Designing a minibinder for biogenesis of lysosome-related organelles complex 1 subunit 7

Target, from Cimicomorpha (possibly one domain of the protein): MDPETGSTNTSLEDKTDDFCENPTRDSLAEGLMSVLKPTIDQLDERVRTTRVSQLELKQQLESLSEDLKNITYEQNSPLDLEVYSQKLLNSRHKITVVSNILQAAQGID

Starting binder: MSRTRRERRRRRERASARLLAAIERALAANDRAQGRIDELEEFLDSLPDDDEGHEVVYVQKRILAEHREVLDEIREAVLSL

Backbone model:
């Protein structure tokens, strides 16, 4: 069975360049990749720059959170900065989650 | 007495100024992130592509808008000090 008559030969394309059994299929696949690759590369670049901007934002939120902590109530200010610090932490977490999802989509290439 | 109060006032002013500067940097970073999301959305719109990419864009936009509101609230609170 597996003596597949082609097995001793087939693959034995000792013949010529027209051994491309399905040149139309190979040409179509090559053409499709030529069109898809530039688009995929552009998408990857857009995702990368988006993730960089998200990282920059996260870093600024971290800096702001630290500055909020450095403002104390040594003057018994009525400003409730802890509420805002918590909101910033929640936002940083949400940004990180979305950025990770975006990175996973980028891995499709 | 008055020296101590004057020094506490100066410390508060420096902390407020630093905080306002940090808020402005965060707002600028938020605006840049929004710009990148807008560009990504525009590129996705040019594709015959799926809803998953657009879903991430919508979620990201909502988060950035909420984040800007929080930053604006903090800035207003600090300015009222």
């Amino acid at each position: 069975m597996d003596p597949e008559t082609g097995s001793t030969n087939t693959s034995l394309e000792d013949k010529t360049d027209d051994f491309c059994e399905n040149p139309t299929r190979d040409s179509l696949a090559e053409g499709l990749m030529s069109v898809l690759k530039p688009t995929i590369d552009q998408l990857d670049e857009r995702v990368r720059t988006t993730r960089v901007s998200q990282l920059e934002l996260k870093q600024q939120l971290e800096s702001l959170s630290e500055d909020l902590k450095n403002i104390t109530y040594e003057q018994n200010s009525p400003l409730d900065l802890e509420v805002y610090s918590q909101k910033l932490l929640n936002s940083r977490h949400k940004i990180t989650v979305v950025s990770n999802i975006l990175q996973a989509a980028q891995g499709i290439d | 007495m008055s020296r101590t109060r004057r020094e506490r006032r100066r410390r508060r002013e420096r902390a407020s100024a630093r905080l306002l500067a940090a808020i402005e940097r965060a707002l600028a970073a938020n605006d840049r992130a929004q710009g990148r999301i807008d560009e990504l959305e525009e590129f996705l719109d040019s594709l015959p592509d799926d809803d998953e990419g657009h879903e991430v864009v919508y979620v990201q936009k909502r988060i950035l808008a909420e984040h800007r509101e929080v930053l604006d609230e903090i800035r207003e609170a600090v300015l009222s000090l």

All structures and effects of edits described here are computed predictions, not measurements.

1. Q: Binder Gln60, in helix 2, hydrogen-bonds to target Gln54 and touches target Val98, while binder Glu24, in helix 1, has no steady partner. What does Glu24Asp/Gln60Tyr do? A: It is predicted to boost binding and becomes the parent sequence, on which the next round builds. Tyr60 lies against the same target residues without the hydrogen bond. Asp24 stays out of contact, so the ring's broader surface is the likelier cause, though the edits come together.

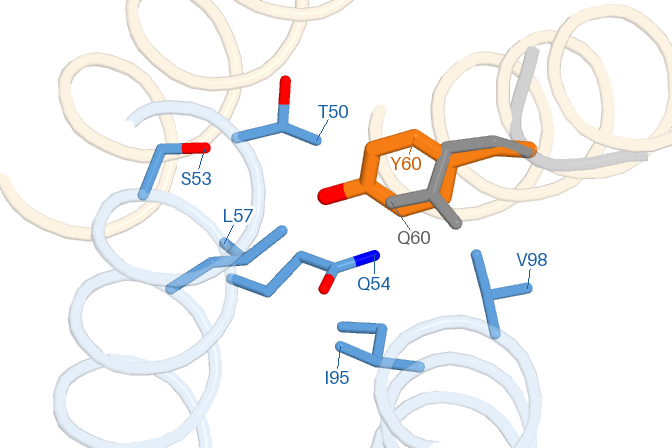
Gln60Tyr near target Gln54, Ile95 and Val98, with the old side chain gray, the new one orange and target residues blue. In every panel, a dashed line is a polar contact in that particular model; the discussion ignores those that don't recur across predictions.

2. Q: Binder Arg36, in helix 1, lies along target Thr49, Thr50 and Ser53. In helix 2, binder Leu64 grazes target Leu57, and binder Ala77 meets target Leu79. How does Arg36His/Leu64Trp/Ala77Ile fare? A: Predicted binding is greatly diminished, and the parent sequence stays. No reliable arrangement of the complex emerges, so contacts cannot show which edit is responsible.

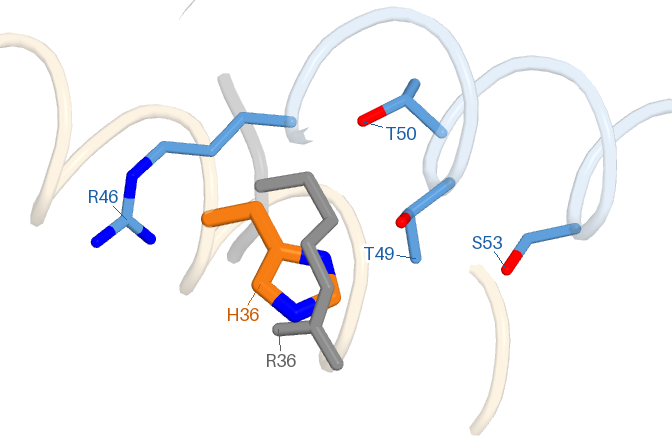
Arg36His beside target Thr49, Thr50 and Ser53.

3. Q: Binder Phe43, in helix 1, covers target Thr39, Gln42, Leu43 and Arg46, and binder Tyr60 rests on target Gln54 and Val98. What follows from Phe43Leu/Tyr60Asn? A: Predicted binding hardly changes, so neither edit is kept. The binder's Leu43 reaches only target Gln42 and Leu43, while its Asn60 hydrogen-bonds to target Gln54 and still touches Val98. Added contacts along binder helix 1 may offset the lost rings.

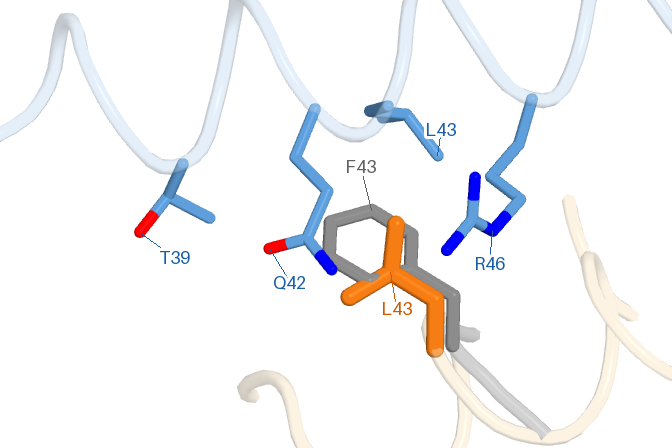
Phe43Leu with target Thr39, Gln42, Leu43 and Arg46.

4. Q: Binder Ala22, in helix 1, touches target Leu64, binder Arg36 follows target Thr49, Thr50 and Ser53, and binder Val56, in helix 2, meets target Ile101 and Leu102. What about Ala22Glu/Arg36Asn/Val56Phe? A: The set is predicted to diminish binding and is dropped. Glu22 hydrogen-bonds to target Ser63 but sits near target Asp67, where like charges may repel. The shorter Asn36 holds only target Thr49, and Phe56 trades target Ile101 for Val98. Any of these could contribute.

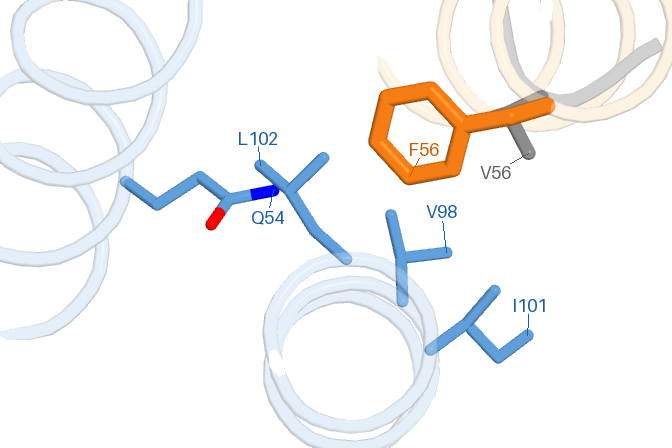
Val56Phe near target Val98, Ile101 and Leu102.

5. Q: Binder Leu40, in helix 1, leans on target Arg46, and the binder's last residue, Leu81, touches target loop residues Pro78 and Leu79. What is the effect of Leu40Glu/Leu81Asn? A: It is predicted to diminish binding sharply, leaving the parent sequence in place. Glu40 gains a salt bridge to target Arg46 and a hydrogen bond to target Gln106, while Asn81 keeps only target Leu79. The new bonds may not repay the cost of drawing polar groups out of water in place of two leucines.

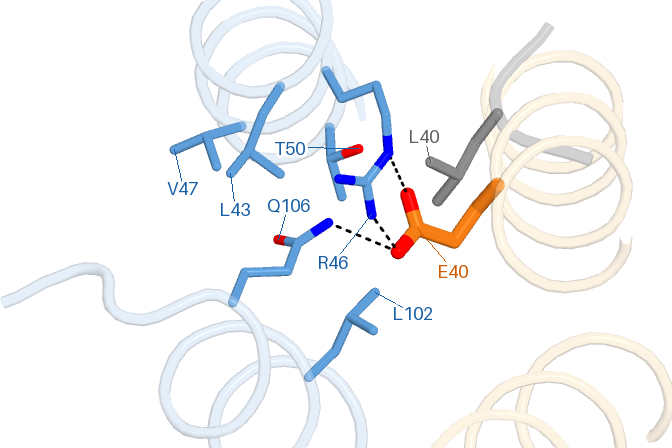
Leu40Glu among target Leu43, Arg46, Leu102 and Gln106.

6. Q: Binder Leu19, in helix 1, nestles among target Leu64, Asp67, Leu68 and Ile71. Binder Glu73, in helix 2, touches target Tyr84 and forms a salt bridge with Lys87. Does Leu19Phe/Glu73Ala matter? A: Predicted binding is about the same, and the parent sequence stands. Phe19 keeps the leucine's partners, and Ala73 keeps target Tyr84. The patch apparently accepts a larger hydrophobic residue, and the salt bridge seems dispensable here.

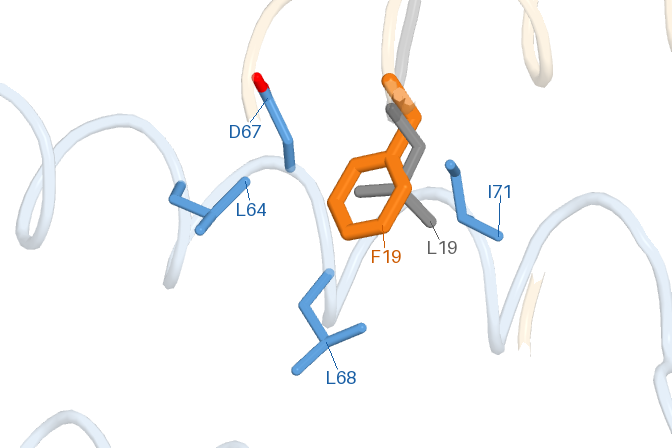
Leu19Phe against target Leu64, Asp67, Leu68 and Ile71.

7. Q: Binder Arg32, in helix 1, pairs with the charge of target Glu56, and binder Ile74, in helix 2, contacts target Leu68, Tyr84 and Leu88. What comes of Arg32Tyr/Ile74Val? A: Predicted binding holds level, and the edits are not retained. Tyr32 gives up the salt bridge and rests on target Ser53. The smaller Val74 loses target Leu88, but binder Val70 picks it up, perhaps compensating.

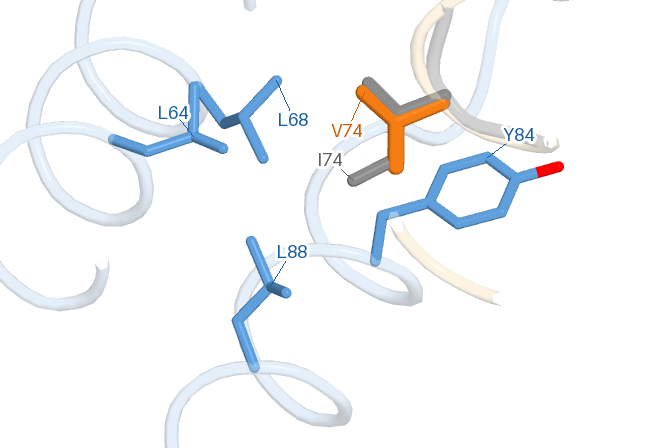
Ile74Val near target Leu68, Tyr84 and Leu88.

8. Q: Binder Asn30, in helix 1, brushes target Leu57. In helix 2, binder Glu66 makes a salt bridge to target Lys94, and binder Ile74 meets target Leu68, Tyr84 and Leu88. How does Asn30Ile/Glu66Asp/Ile74Leu compare? A: No real change in binding is predicted, so the parent sequence remains. Ile30 settles against target Leu57, the shorter Asp66 loses its partner, and Leu74 exchanges target Leu88 for Leu64. Better hydrophobic contact may balance the lost charge pairing.

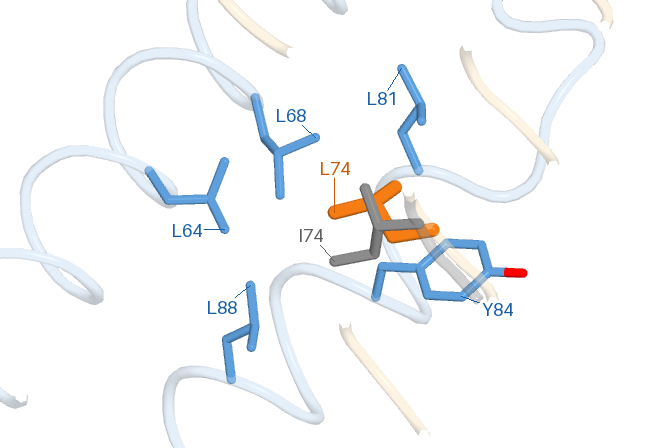
Ile74Leu among target Leu64, Leu68, Tyr84 and Leu88.

9. Q: Binder Leu47, in the loop between the helices, only skims target Thr39, as binder Leu64 does target Leu57. What happens with Leu47Phe/Leu64Val? A: The pair is predicted to diminish binding and is discarded. Phe47 makes fuller contact with target Thr39, and Val64 just reaches target Gln54. Binder Ala22 and Ala77 lose their contacts. Valine suits helices less well than leucine and might disturb the fold, but the cause is unclear.

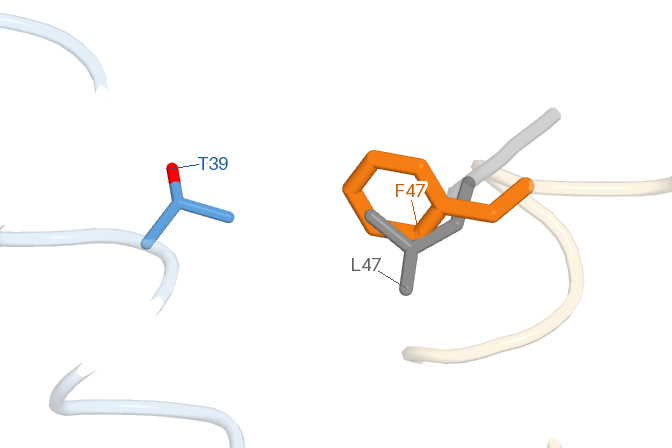
Leu47Phe beside target Thr39.

10. Q: Binder Phe43 spans target Thr39, Gln42, Leu43 and Arg46, while binder Tyr60 lies on target Gln54 and Val98. Where does Phe43Ile/Tyr60His lead? A: Diminished binding is predicted, and the parent sequence is unchanged. Ile43 loses target Thr39, whereas His60 keeps the tyrosine's partners and hydrogen-bonds to target Gln54. Since leucine and asparagine were tolerated at these positions, the contacts do not readily explain the decline.

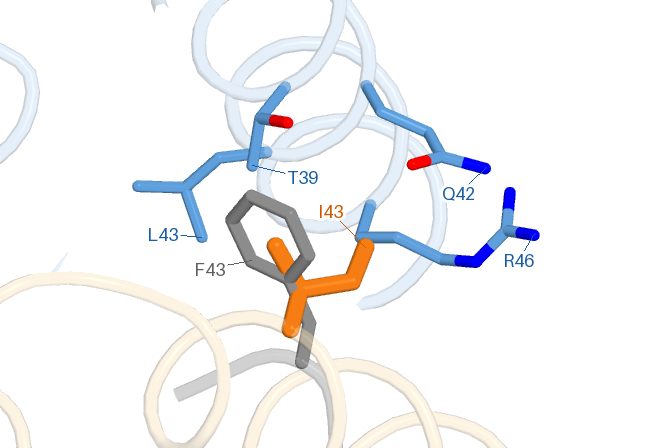
Phe43Ile with target Thr39, Gln42, Leu43 and Arg46.

11. Q: Binder Arg36 runs along target Thr49, Thr50 and Ser53, binder Phe43 covers target Thr39, Gln42, Leu43 and Arg46, and binder Ile63, in helix 2, touches target Lys94. What does Arg36Gln/Phe43Trp/Ile63Thr bring? A: It is predicted to diminish binding and is set aside. Gln36 hydrogen-bonds to target Thr49 but loses Thr50, Trp43 adds a hydrogen bond to target Gln42, and Thr63 stays on target Lys94. The extra bonds may not make up for shorter side chains at binder positions 36 and 63.

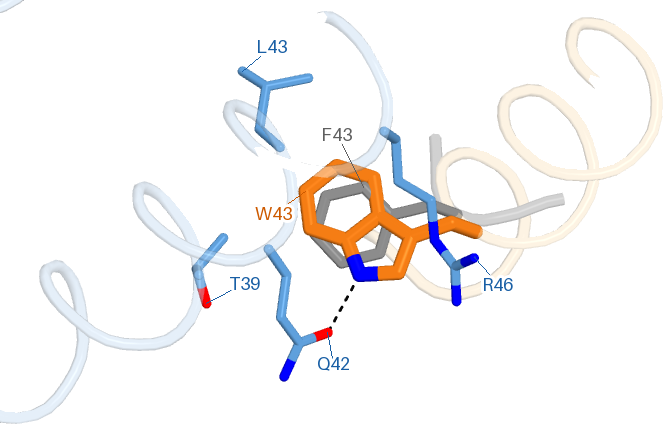
Phe43Trp against target Thr39, Gln42, Leu43 and Arg46.

12. Q: In helix 1, binder Arg11 has no steady contact, and binder Ala33 grazes target Ser53 and Leu57. Binder Ala77 touches target Leu79. How does Arg11Gln/Ala33Ser/Ala77Asp turn out? A: These edits are predicted to boost binding, and all pass into the new parent sequence. Ser33 hydrogen-bonds to target Ser53 and Asp77 to target Tyr84, while Gln11 only skims target Gln75. Small polar side chains meeting nearby hydroxyls could explain the gain, though no edit is isolated.

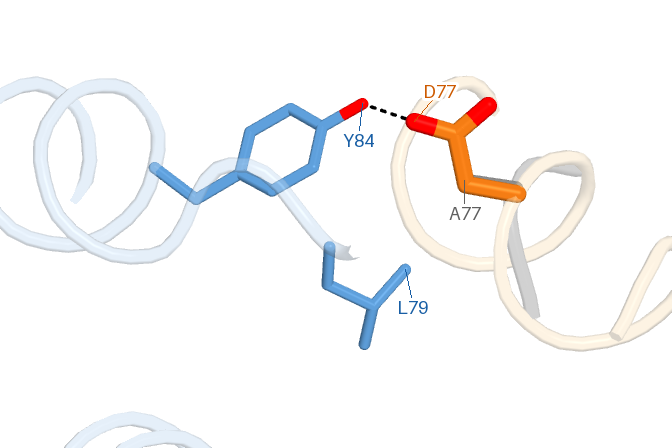
Ala77Asp near target Leu79 and Tyr84.

13. Q: Binder Arg36 contacts target Thr49, Thr50 and Ser53, with a backbone hydrogen bond linking it to Thr50. Binder Tyr60 now touches target Gln54, Ile95 and Val98. What results from Arg36Tyr/Tyr60Arg? A: Binding is predicted to diminish steeply, so the parent sequence stays. Tyr36 keeps its neighbors but loses the hydrogen bond. Arg60 leaves target Gln54 and Ile95, placing a charge by hydrophobic target Val98 and Leu102, which is probably costly.

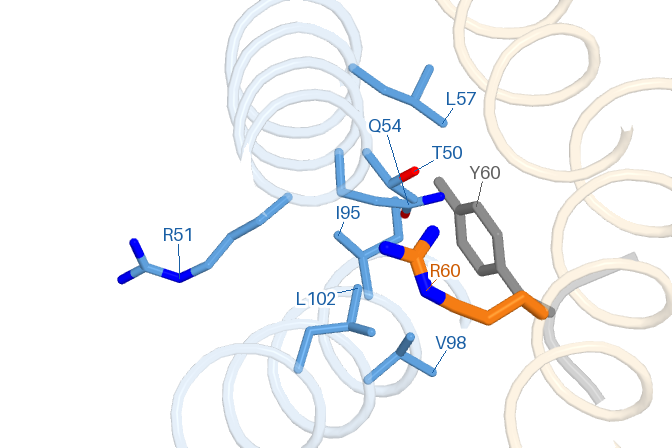
Tyr60Arg among target Gln54, Ile95, Val98 and Leu102.

14. Q: Binder Ala22 touches target Leu64, binder Arg32 pairs with target Glu56, and binder Glu73 meets target Tyr84 and Lys87. What is the outcome of Ala22Val/Arg32Ser/Glu73His? A: The trio is predicted to diminish binding greatly and is not kept. The binder shifts on the target, Val22 touches target Ser63 and Leu64, and Ser32 and His73 make little or no contact. Each salt bridge was expendable in an earlier round, so losing both together, or crowding by Val22, may be responsible.

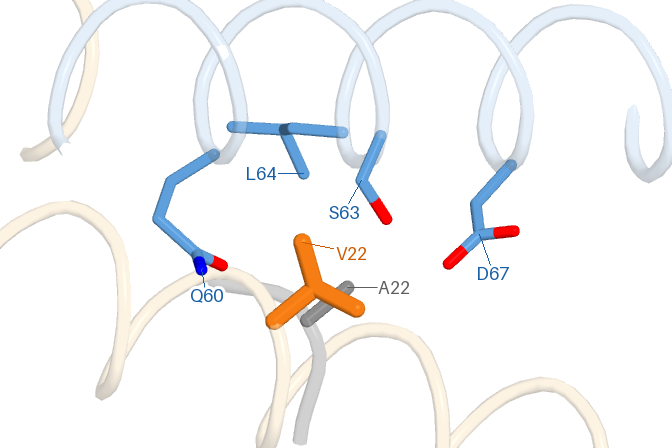
Ala22Val near target Ser63, Leu64 and Asp67.

15. Q: Binder Leu40 rests against target Arg46, and binder Tyr60 against target Gln54, Ile95 and Val98. What does Leu40Phe/Tyr60Gln do? A: Predicted binding is much diminished, and the parent sequence carries on. Phe40 spreads over target Leu43, Arg46, Val47 and Leu102, but Gln60 keeps only target Val98, and binder Arg36 loses its backbone hydrogen bond. Undoing the first round's tyrosine probably contributes, and the bulkier Phe40 may displace its neighbors.

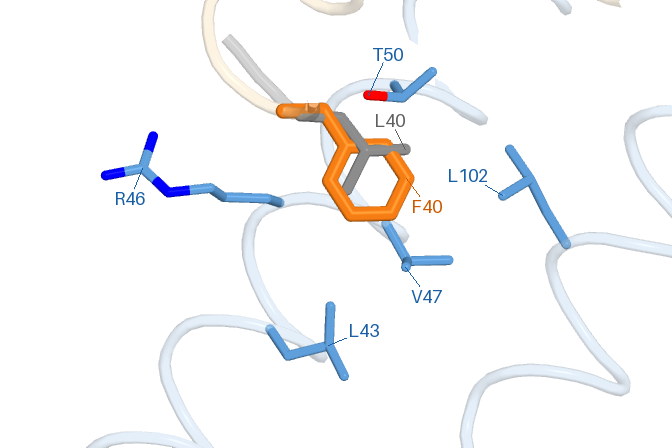
Leu40Phe among target Leu43, Arg46, Val47 and Leu102.

16. Q: Binder Gln11 brushes target Gln75, and binder Ser80, at the end of helix 2, has no steady partner. Does Gln11Arg/Ser80Ala make a difference? A: Predicted binding is essentially unchanged, and neither edit is adopted. Arg11 just reaches target Glu74, and Ala80 remains out of contact. This suggests that the gain in round 12 came from binder position 33, position 77 or both.

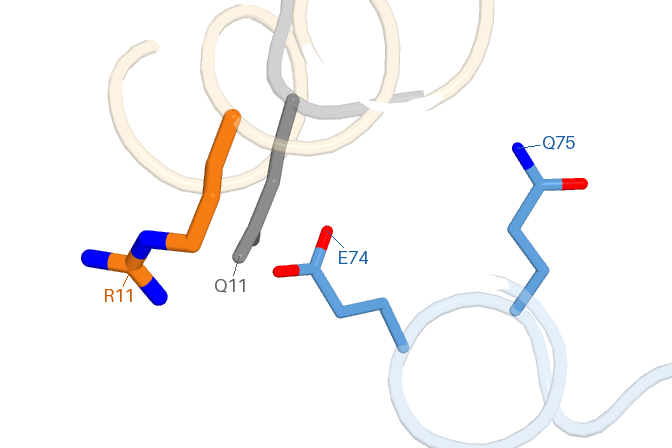
Gln11Arg near target Glu74 and Gln75.

17. Q: Binder His67, midway along helix 2, contacts target Leu57, Leu61 and Ser91, and binder Leu81 touches target Pro78 and Leu79. How does His67Ile/Leu81Met fare? A: A boost in binding is predicted, making this the parent sequence. Ile67 sits against target Leu61, Ser91 and Ile95, binder Asn30 now rests on target Leu57, and Met81 keeps only target Leu79. Replacing a polar ring in hydrophobic surroundings is the likelier benefit, although Met81 may share the credit.

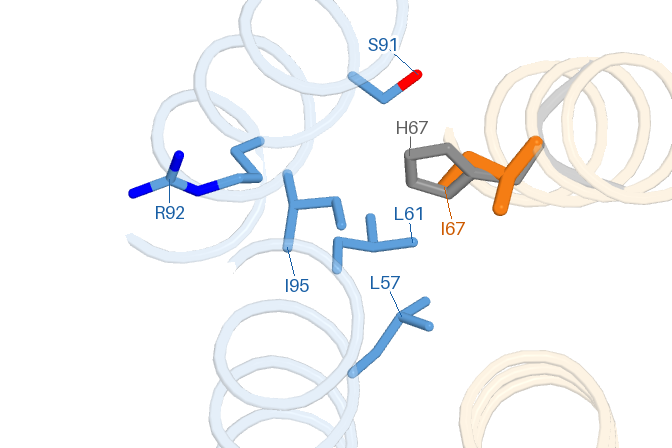
His67Ile among target Leu57, Leu61, Ser91 and Ile95.

18. Q: Binder Ile37, in helix 1, grazes target Thr50, while binder Asp77 touches target Leu79 and hydrogen-bonds to Tyr84. What follows from Ile37Thr/Asp77Leu? A: Predicted binding stays about level, and the parent sequence is retained. Thr37 remains peripheral, and Leu77 lies against target Tyr84, which now hydrogen-bonds to binder Glu73. The aspartate thus seems replaceable, perhaps because its neighbor takes over the bond.

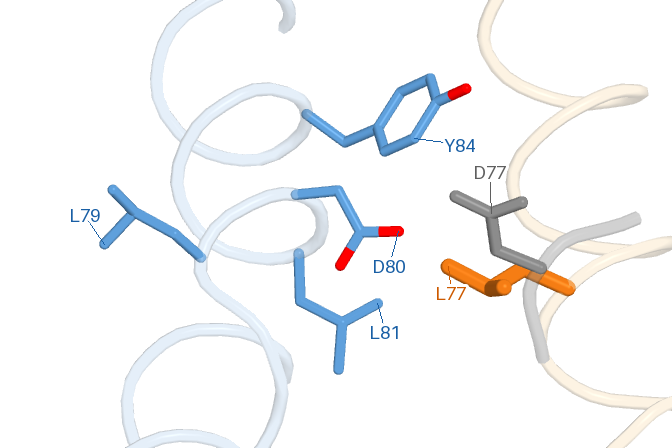
Asp77Leu beside target Leu79 and Tyr84.

The best design comes from round 17 and carries Arg11Gln/Glu24Asp/Ala33Ser/Gln60Tyr/His67Ile/Ala77Asp/Leu81Met. It is predicted to bind far better than the starting binder, with a confidently modelled interface.

Final binder: MSRTRRERRRQRERASARLLAAIDRALAANDRSQGRIDELEEFLDSLPDDDEGHEVVYVYKRILAEIREVLDEIREDVLSM

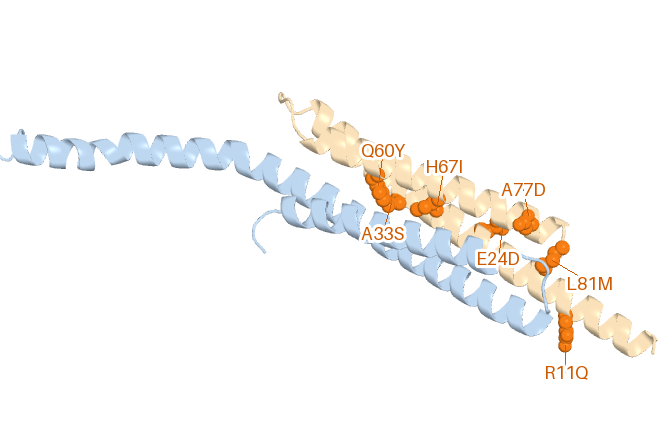
The final complex, with the target pale blue, the binder pale orange and side chains that differ from the start as orange spheres.

The predictions favor two binder helices laying mostly hydrophobic side chains along the target's helices. Binder Tyr60 covers target Gln54, Ile95 and Val98, and binder Ile67 meets target Leu61 and Ile95. Binder positions 19 and 74 suit hydrophobic residues near target Leu68, with some freedom of size. Binder Leu40 and Phe43 cover the region around target Arg46, where leucine also seems acceptable at binder position 43.

Among polar contacts, the predictions favor binder Ser33 facing target Ser53, aspartate or leucine at binder position 77 against target Tyr84, and the long binder Arg36 along target Thr49 to Ser53. Every round replacing that arginine fares worse, though always alongside other edits. Salt bridges to target Glu56, Lys87 and Lys94 each appear expendable, but stripping several at once may be risky.

With the same caution about combined edits, the predictions disfavor enlarging binder Ala22, replacing binder Leu40 or Leu64, and putting arginine at binder position 60. Added hydrogen bonds or salt bridges do not by themselves ensure better predicted binding.